Fitting a nanobody to ClpS

The site on ClpS, the ATP-dependent Clp protease adaptor from Saprospiraceae, posed a mixed chemical problem: aromatic and aliphatic side chains lay among carboxylates and a polar loop. A binder had to cover the greasy parts without stranding charges or backbone groups that water would otherwise satisfy. All structures here were modelled, so every effect on binding is a prediction and none a measurement.

Target sequence: MSTFSFSSYESEEVLLDETTTIDQQELIVYNDDHNTFEWVINCFVDVLRHTQEQAEQLSYMIHFTGKASVKIGSYIMLKPFKEALTDKGLSVVIS

Starting nanobody: QVQLVESGGGLVQAGGSLRLSCAASGYTSSIKAMGWFRQAPGKEREGVAAMIFSINVALYADSVKGRFTISRDKGKNTVYLQMDSLKPEDTATYYCAAASRGSYIRGKAQWGQGTQVTVSS

Here is the predicted structure of the unmutated complex.
Amino acid sequence: MSTFSFSSYESEEVLLDETTTIDQQELIVYNDDHNTFEWVINCFVDVLRHTQEQAEQLSYMIHFTGKASVKIGSYIMLKPFKEALTDKGLSVVIS
Amino acid sequence: QVQLVESGGGLVQAGGSLRLSCAASGYTSSIKAMGWFRQAPGKEREGVAAMIFSINVALYADSVKGRFTISRDKGKNTVYLQMDSLKPEDTATYYCAAASRGSYIRGKAQWGQGTQVTVSS
Repeated sequence: MSTFSFSSYESEEVLLDETTTIDQQELIVYNDDHNTFEWVINCFVDVLRHTQEQAEQLSYMIHFTGKASVKIGSYIMLKPFKEALTDKGLSVVIS
Repeated sequence: QVQLVESGGGLVQAGGSLRLSCAASGYTSSIKAMGWFRQAPGKEREGVAAMIFSINVALYADSVKGRFTISRDKGKNTVYLQMDSLKPEDTATYYCAAASRGSYIRGKAQWGQGTQVTVSS
């Protein structure tokens, strides 16, 4: 039955999969109405070292769903990234 | 300039299906993603599904995962939203939107007039 093989696997989510750590917090970027996609993509590449494709996926995810988790790690590891992205005008939290 | 035309809405009983389409015309070479938003009376407009063209990735709101499927005609700027297992809560006006690198992230993207989907119990 063709439906057996294909229907259960068609959902897609953006998942950031890193080596498991004890302090699994998320760096979350929220939608805003004053940054362009180009600016946000460049921030993700420059600050977070994402590939162009990863940055595009996350930026469009923020647009369509309101927010995205862009990096996982401990608070201490994430804090400088949060501060850098905030300085560039993005709406960023660690949770 | 890009013009977006939605079609395919209608009245359907709960558990039923509809297929929406959105065709983009005009300056379509700048489009990097297309998707669907919906708005019910008294509620804020919310994202439903999107297709990112460069990597052929589909994104879905949690409330529609497993029931809705976005797809795209190859080589064209037309996207479809297959809506299965419809619920009364899916009743809304559905708007197509297109995004380019120069668009704002929450952006006042060009919107069509929308197509009404009404799901009766």

Numbering runs sequentially along each chain, with no antibody scheme. At the outset, the nanobody's CDR1 and CDR2 lay against the target helix bearing Tyr60, while CDR3 reached the loop around target Asn35. Each mutant was made from the incumbent, the best design up to that point, and compared with it.

1. With Gly35Pro/Ile55Ala/Ala99Ser/Ile105Thr, predicted binding went down. No reliable pose emerged. In CDR3, Ile105 had packed against target Phe37, Val40 and Ile62, and Ala99 against Phe37 and Tyr60. Hydroxyl groups probably suited those nonpolar neighbours poorly, though the other two mutations could also have contributed.

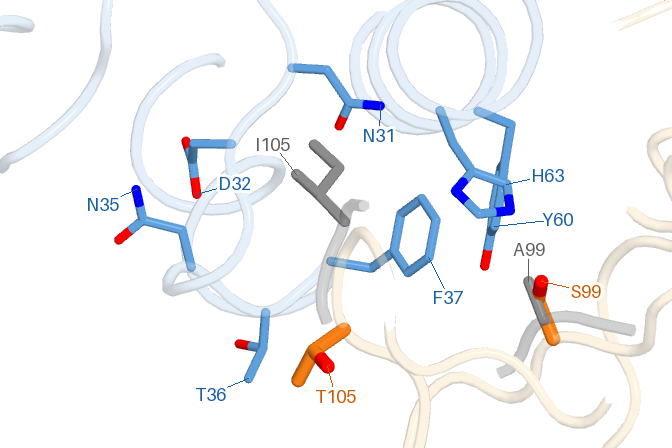
Ile105Thr and Ala99Ser laid onto the earlier pose near target Asn35, Phe37, Tyr60 and His63, with old side chains gray, new ones orange and target residues blue. In every panel, a dashed line is a polar contact in that particular model; the text goes by what most predictions agree on, which may be fewer bonds.

2. Next came Ile52Val/Ala99Val/Arg101Ser/Tyr104Met, whose predicted binding was stronger than the incumbent's, so it took over. The pose shifted. Tyr104 had rested on target His34 and Thr36; Met104 instead packed against Phe37, Val40, Ile62 and His63 and hydrogen-bonded through its backbone to Asn35 and His63, largely assuming Ile105's former role. Val99 added target Phe64 to its contacts, Val52 kept Tyr60 but lost Gln57, and Ser101 gave up arginine's salt bridge to Glu56. Better nonpolar packing plausibly outweighed the losses, but no mutation was tested alone.

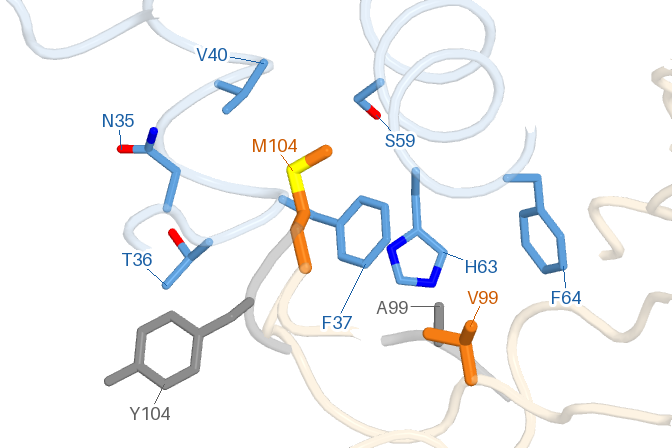
Tyr104Met and Ala99Val with target Asn35, Phe37, Val40, His63 and Phe64.

3. Introducing Ser103Pro/Arg106Ile was predicted to weaken binding. The complex could not be placed with confidence. Ser103 had only grazed the target, whereas Arg106 had hydrogen-bonded to the backbone of target His63 and Phe64. An isoleucine side chain cannot do that, and proline may also have distorted CDR3.

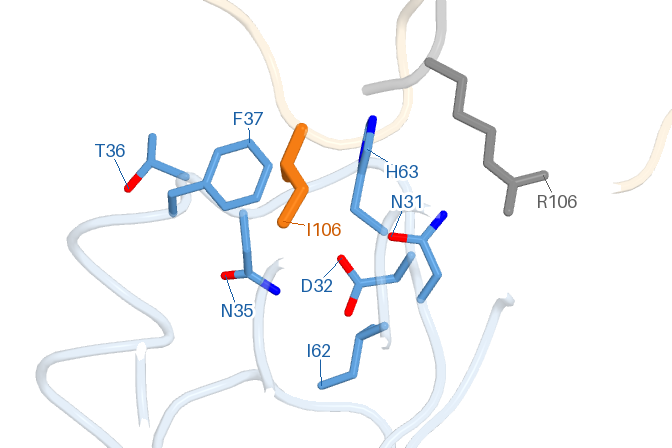
Arg106Ile laid onto the earlier pose, with target Asn31, Asp32, Ile62 and His63.

4. Leu59Trp/Gly102Phe on the binder brought predicted binding down. Leu59 in CDR2 had lain against target Gln57, Tyr60 and Met61, and Gly102 in CDR3 had made a backbone hydrogen bond with target Phe37. Two large rings may have crowded these close approaches, but the pose was too uncertain to tell.

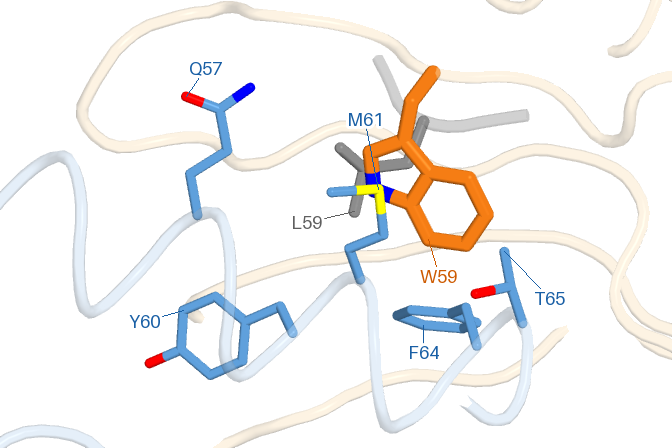
Leu59Trp with target Gln57, Tyr60 and Met61.

5. For Ala50Tyr/Ile55Leu/Leu59Tyr/Ile105Glu, computed binding fell. Again the model settled on no dependable arrangement. Ala50 had packed directly on target Phe64, perhaps leaving little room for tyrosine, and Leu59 was enlarged on the same helix. Ile55 had touched target Glu53, Glu56 and Gln57, and Ile105 had touched Asp33; the four effects could not be separated.

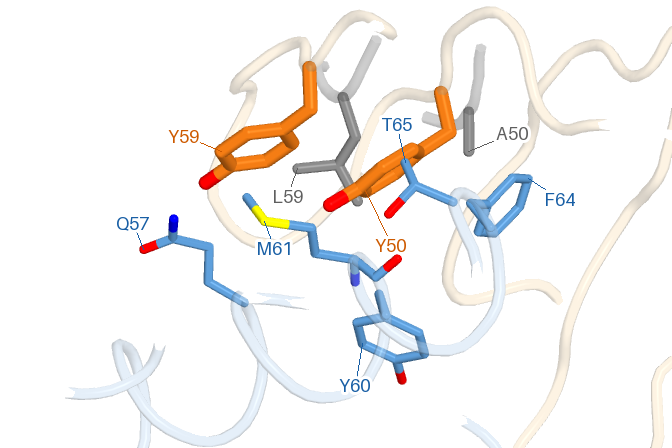
Ala50Tyr and Leu59Tyr with target Gln57, Tyr60, Met61 and Phe64.

6. The Leu59Phe/Arg106Asn mutant was predicted to bind more weakly than the incumbent. Phe59 kept leucine's partners, but Asn106 left target His63 and Phe64 for the Asn31–Asp33 loop. Despite new hydrogen bonds there, the backbone bonds from binder Gly102 to target Phe37 and from Met104 to Asn35 disappeared, suggesting that CDR3 had been pulled out of its seat.

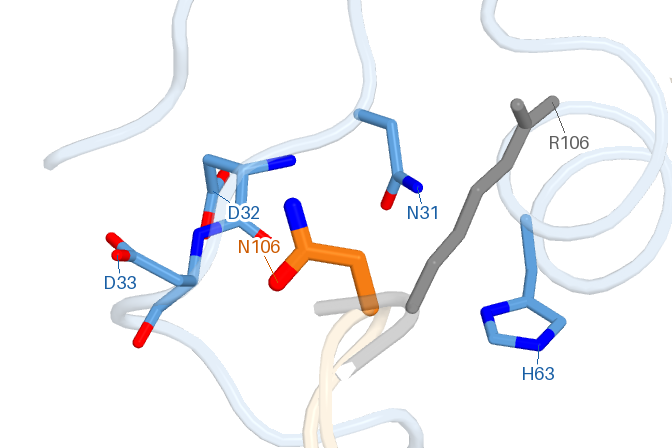
Arg106Asn with target Asn31, Asp32, Asp33 and His63, the old binder laid onto the new pose.

7. Once Ser54Gln/Gly102Trp was introduced, expected binding weakened sharply. No credible pose remained. Ser54 in CDR2 had hydrogen-bonded to target Glu56, a geometry that the longer glutamine might not reproduce. Tryptophan, like the earlier phenylalanine, may have been too bulky where the binder's backbone met target Phe37.

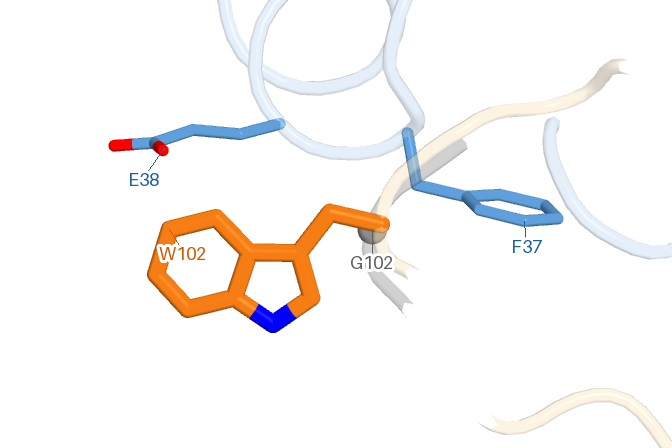
Gly102Trp with target Phe37 and Glu38.

8. Ala50Gly/Val57Asn/Val99Ile/Ser103Thr lowered predicted binding relative to the incumbent. The docking was uncertain, so only the old contacts offered clues. Glycine removed the methyl group that had touched target Phe64, asparagine replaced a nonpolar contact with target Gln57, and isoleucine added bulk among target Phe37, Tyr60 and Phe64. Ser103 had contributed little contact.

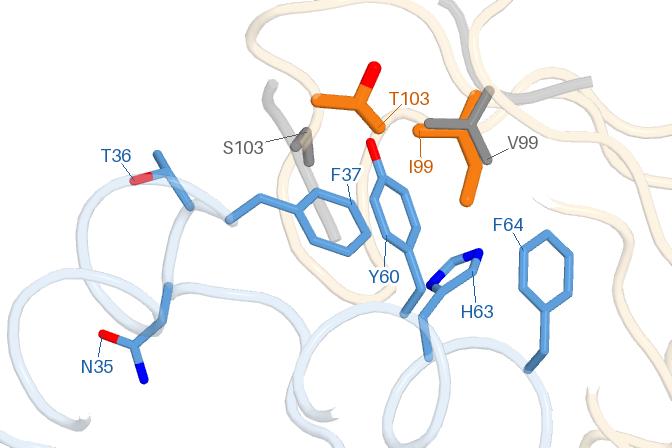
Val99Ile and Ser103Thr with target Asn35, Thr36, Phe37, Tyr60 and Phe64.

9. In the case of Ile55Val/Gly102Lys, modelled binding dropped. Lys102 preserved the backbone bond to target Phe37. The shorter Val55 touched only target Glu53, losing Glu56 and Gln57, so reduced coverage of that helix was a plausible cause, although lysine could have carried its own cost.

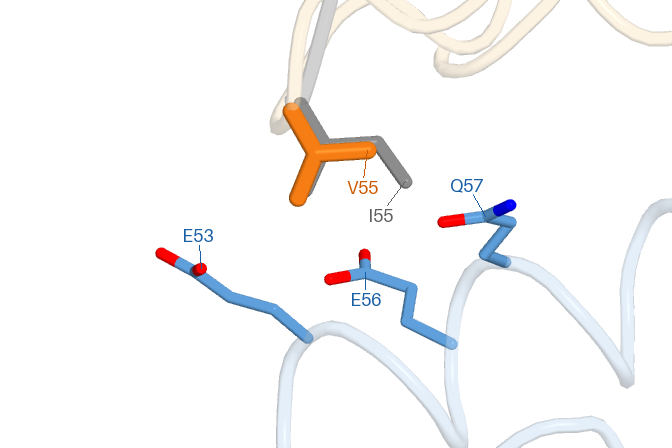
Ile55Val with target Glu53, Glu56 and Gln57.

10. The Gly102Pro/Ala109Leu mutant had stronger predicted binding and became the incumbent. Pro102 retained the backbone bond to target Phe37, necessarily as the acceptor, and may have stiffened CDR3 in a useful shape. Further along that loop, Leu109 reached target His63, where alanine had made no steady contact. Either could have supplied the gain.

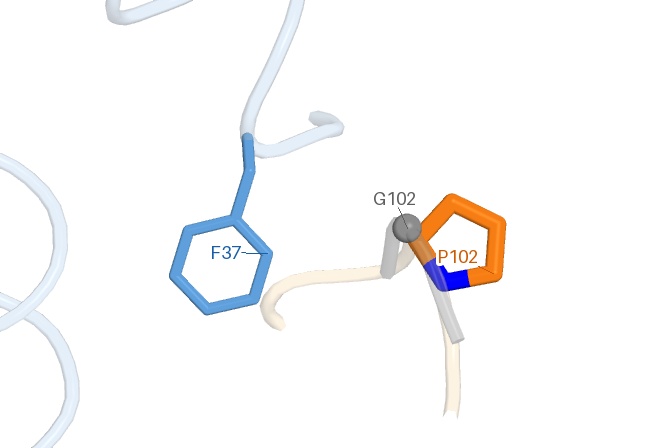
Gly102Pro with target Phe37.

11. Adding Val52Ile/Pro102Phe/Met104Thr/Arg106Lys was predicted to weaken binding greatly. The model found no convincing pose. Short, polar threonine probably could not fill the space Met104 had occupied among target Phe37, Val40, Ser59 and Ile62. The mutant also lost the proline's constraint and arginine's guanidinium group, and enlarged a residue touching target Tyr60.

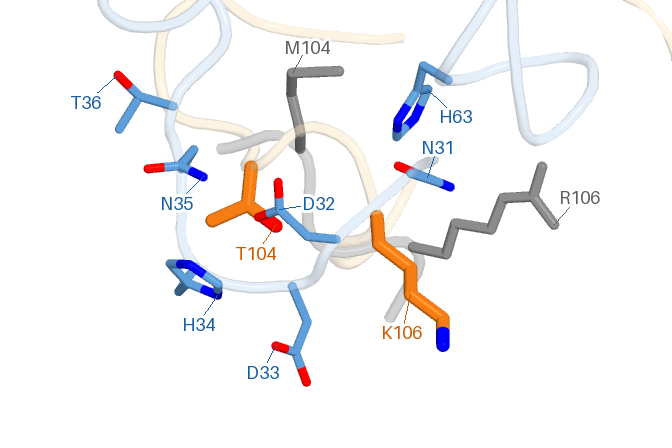
Met104Thr and Arg106Lys with target Asn31, Asp33, Asn35, Thr36 and His63.

12. Ala50Ile/Pro102Ala left predicted binding below the incumbent's. Ile50 added target Tyr60 to its Phe64 contact, but binder Leu59 lost Tyr60 and Ile55 lost Gln57, as though the extra bulk had displaced its CDR2 neighbours. Ala102 kept the backbone bond to target Phe37 while giving up proline's rigidity.

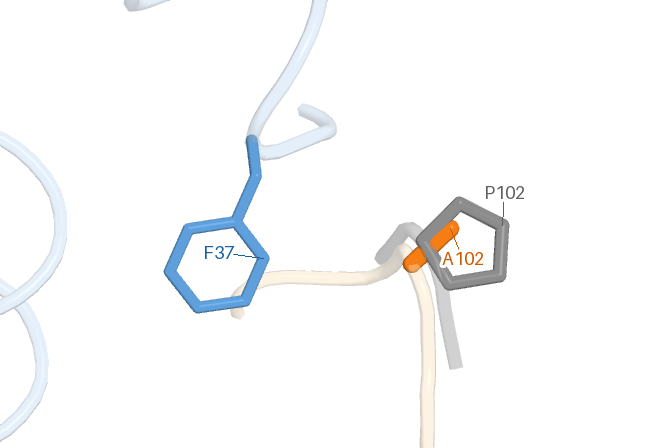
Pro102Ala with target Phe37.

13. With Ile55Tyr/Val99Trp, computed binding fell steeply. Tyr55 lost target Gln57, yet Trp99 kept valine's aromatic partners and added packing and a hydrogen bond to target His63, which binder Arg106 now also packed against. The contacts did not explain so large a loss; strain from the tryptophan was one possibility.

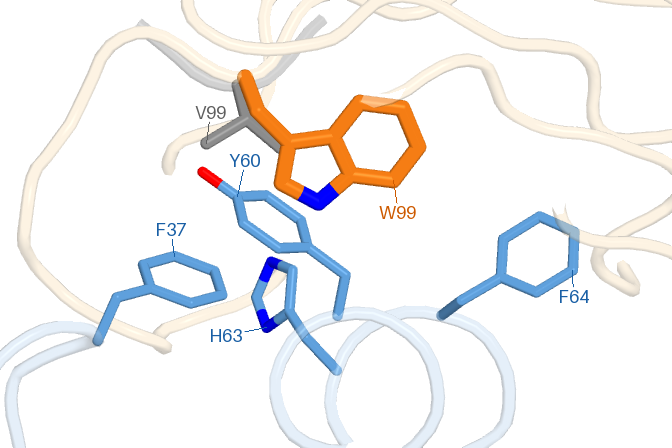
Val99Trp with target Phe37, Tyr60, His63 and Phe64.

14. For the Ala33Pro/Ile55Val/Leu59Tyr/Ile105Leu mutant, predicted binding was far weaker than the incumbent's. Its placement was unreliable. Ala33 in CDR1 and Leu59 had both packed on target Tyr60, and proline and tyrosine may have disturbed that fit. Val55 repeated an earlier shortening, while Leu105 kept a nonpolar residue at the position facing target Asp33.

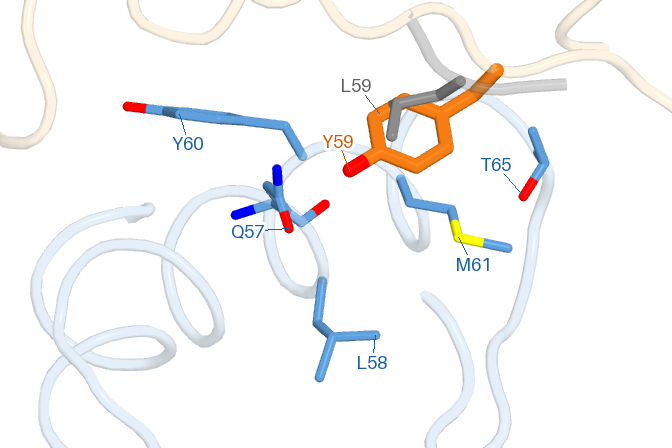
Leu59Tyr with target Gln57, Tyr60 and Met61.

15. Introducing Leu59Asn/Val99Ile weakened modelled binding. Ile99 kept valine's partners, but Asn59 held only target Met61, losing Gln57 and Tyr60. The pose shifted, and a few new contacts came at the expense of backbone bonds from binder Gly47 to target Phe64 and from Met104 to Asn35. Leucine's nonpolar surface may have helped hold the original alignment.

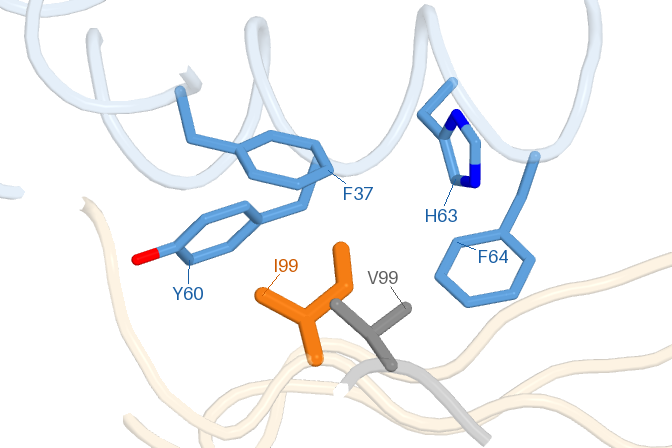
Val99Ile with target Phe37, Tyr60, His63 and Phe64.

16. Lys32Arg/Ile105Asp raised predicted binding greatly, and this mutant became the incumbent. In CDR1, Lys32 had merely brushed target Tyr60; Arg32 packed on it and formed a salt bridge with target Glu38. Binder Arg106 also gained packing on target His63. Asp105, like isoleucine, touched target Asp33, but now brought like charges together. Arginine offered the more obvious explanation, though it was never tested separately.

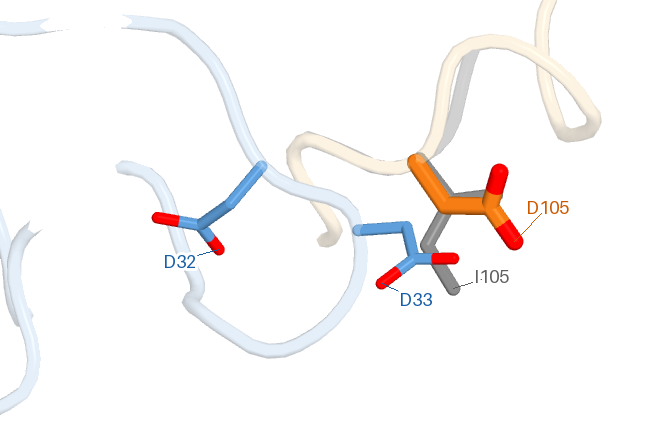
Ile105Asp with target Asp32 and Asp33.

17. With Val99Ala/Leu109Val, expected binding declined. Position 109 only grazed target His63 both before and after. Ala99, however, lost valine's packing against target Phe37, Tyr60 and Phe64, which suggested that it left this aromatic cluster underfilled.

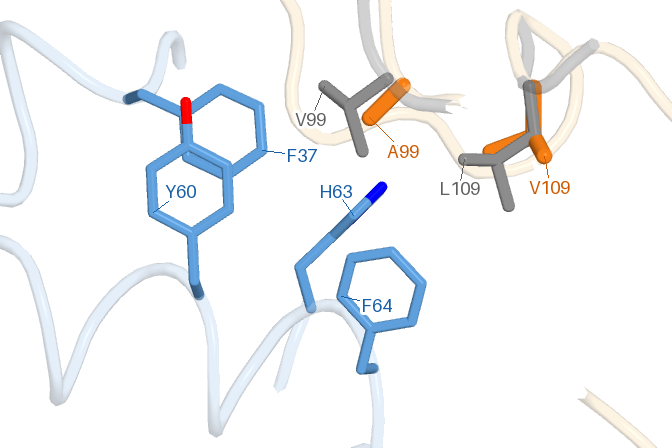
Val99Ala and Leu109Val with target Phe37, Tyr60, His63 and Phe64.

18. The Ala33Gly/Asp105Ser mutant had weaker predicted binding than the incumbent. Ser105 replaced the like-charge pairing with a hydrogen bond to target Asp33, seemingly a good exchange, and binder Arg32 and Val52 gained contacts. But Gly33 scarcely reached target Tyr60, and Ile55 lost Gln57. The missing methyl group may have cost more than serine recovered.

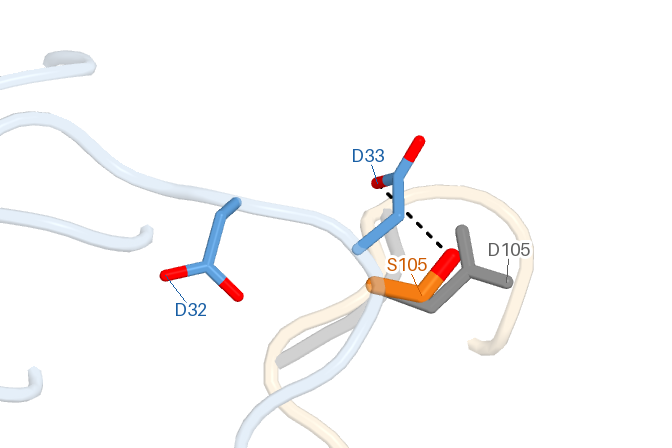
Asp105Ser with target Asp32 and Asp33.

19. Putting Ile55Arg/Leu59Gly/Met104Tyr/Asp105His into the binder was predicted to weaken binding severely. Arg55 formed a salt bridge with target Glu53, but Gly59 lost leucine's packing, Tyr104 exchanged methionine's extensive contacts for a backbone bond to target Phe37, and His105 moved to Thr36. In the shifted pose, binder Arg32, Ser54 and Pro102 lost their bonds to target Glu38, Glu56 and Phe37, respectively. New polar contacts apparently could not replace the nonpolar core.

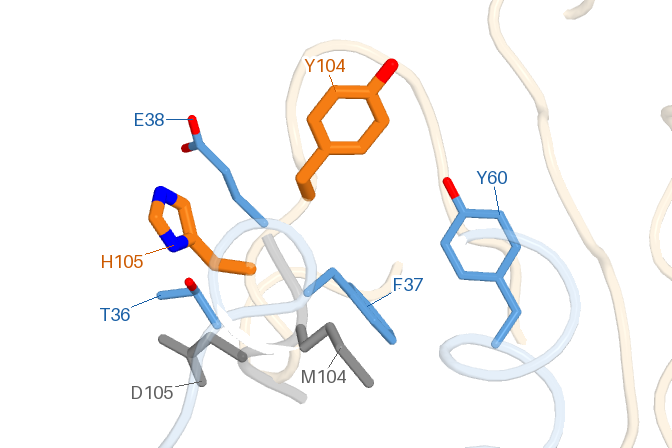
Met104Tyr and Asp105His with target Thr36, Phe37, Glu38 and Tyr60, the old binder laid onto the new pose.

The best design was therefore mutant 16, carrying Lys32Arg/Ile52Val/Ala99Val/Arg101Ser/Gly102Pro/Tyr104Met/Ile105Asp/Ala109Leu. Its interface was confidently modelled, and its predicted binding far exceeded that of the starting nanobody.

Final sequence: QVQLVESGGGLVQAGGSLRLSCAASGYTSSIRAMGWFRQAPGKEREGVAAMVFSINVALYADSVKGRFTISRDKGKNTVYLQMDSLKPEDTATYYCAAVSSPSMDRGKLQWGQGTQVTVSS

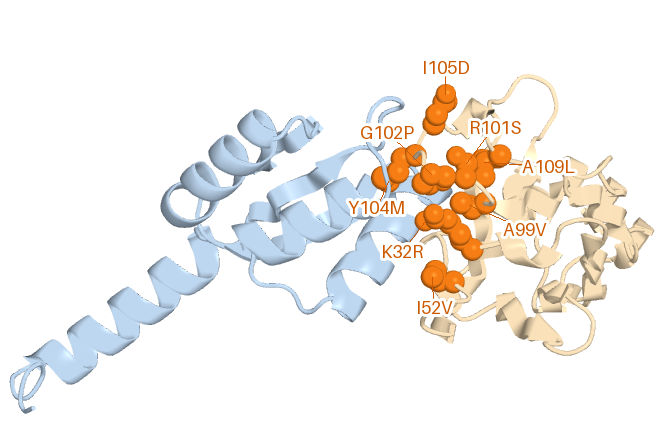
The final complex, with the target pale blue, the binder pale orange and side chains that differ from the start as orange spheres.

The predictions favored a closely fitted nonpolar core, with the caveat that mutations always came in groups. Binder position 104 appeared to want a long, flexible side chain such as methionine among target Phe37, Val40 and Ile62, with its backbone bonded to Asn35. Valine at 99 suited the target's Phe37, Tyr60 and Phe64. Along the Tyr60 helix, the favored binder residues were modest and aliphatic: Ala33, Ala50, Val52, Ile55 and Leu59.

Around that core, the predictions favored binder Arg32 pairing with target Glu38, Ser54 bonding to Glu56, Pro102 holding the backbone against Phe37, and Arg106 reaching the backbone of His63 and Phe64. Binder Asp105 was compatible with the best design, without evidence that its charge helped. They disfavored combinations that put aromatic bulk at binder positions 50, 55, 59, 99 or 102, trimmed the packing side chains, or gained peripheral polar contacts while unseating CDR3.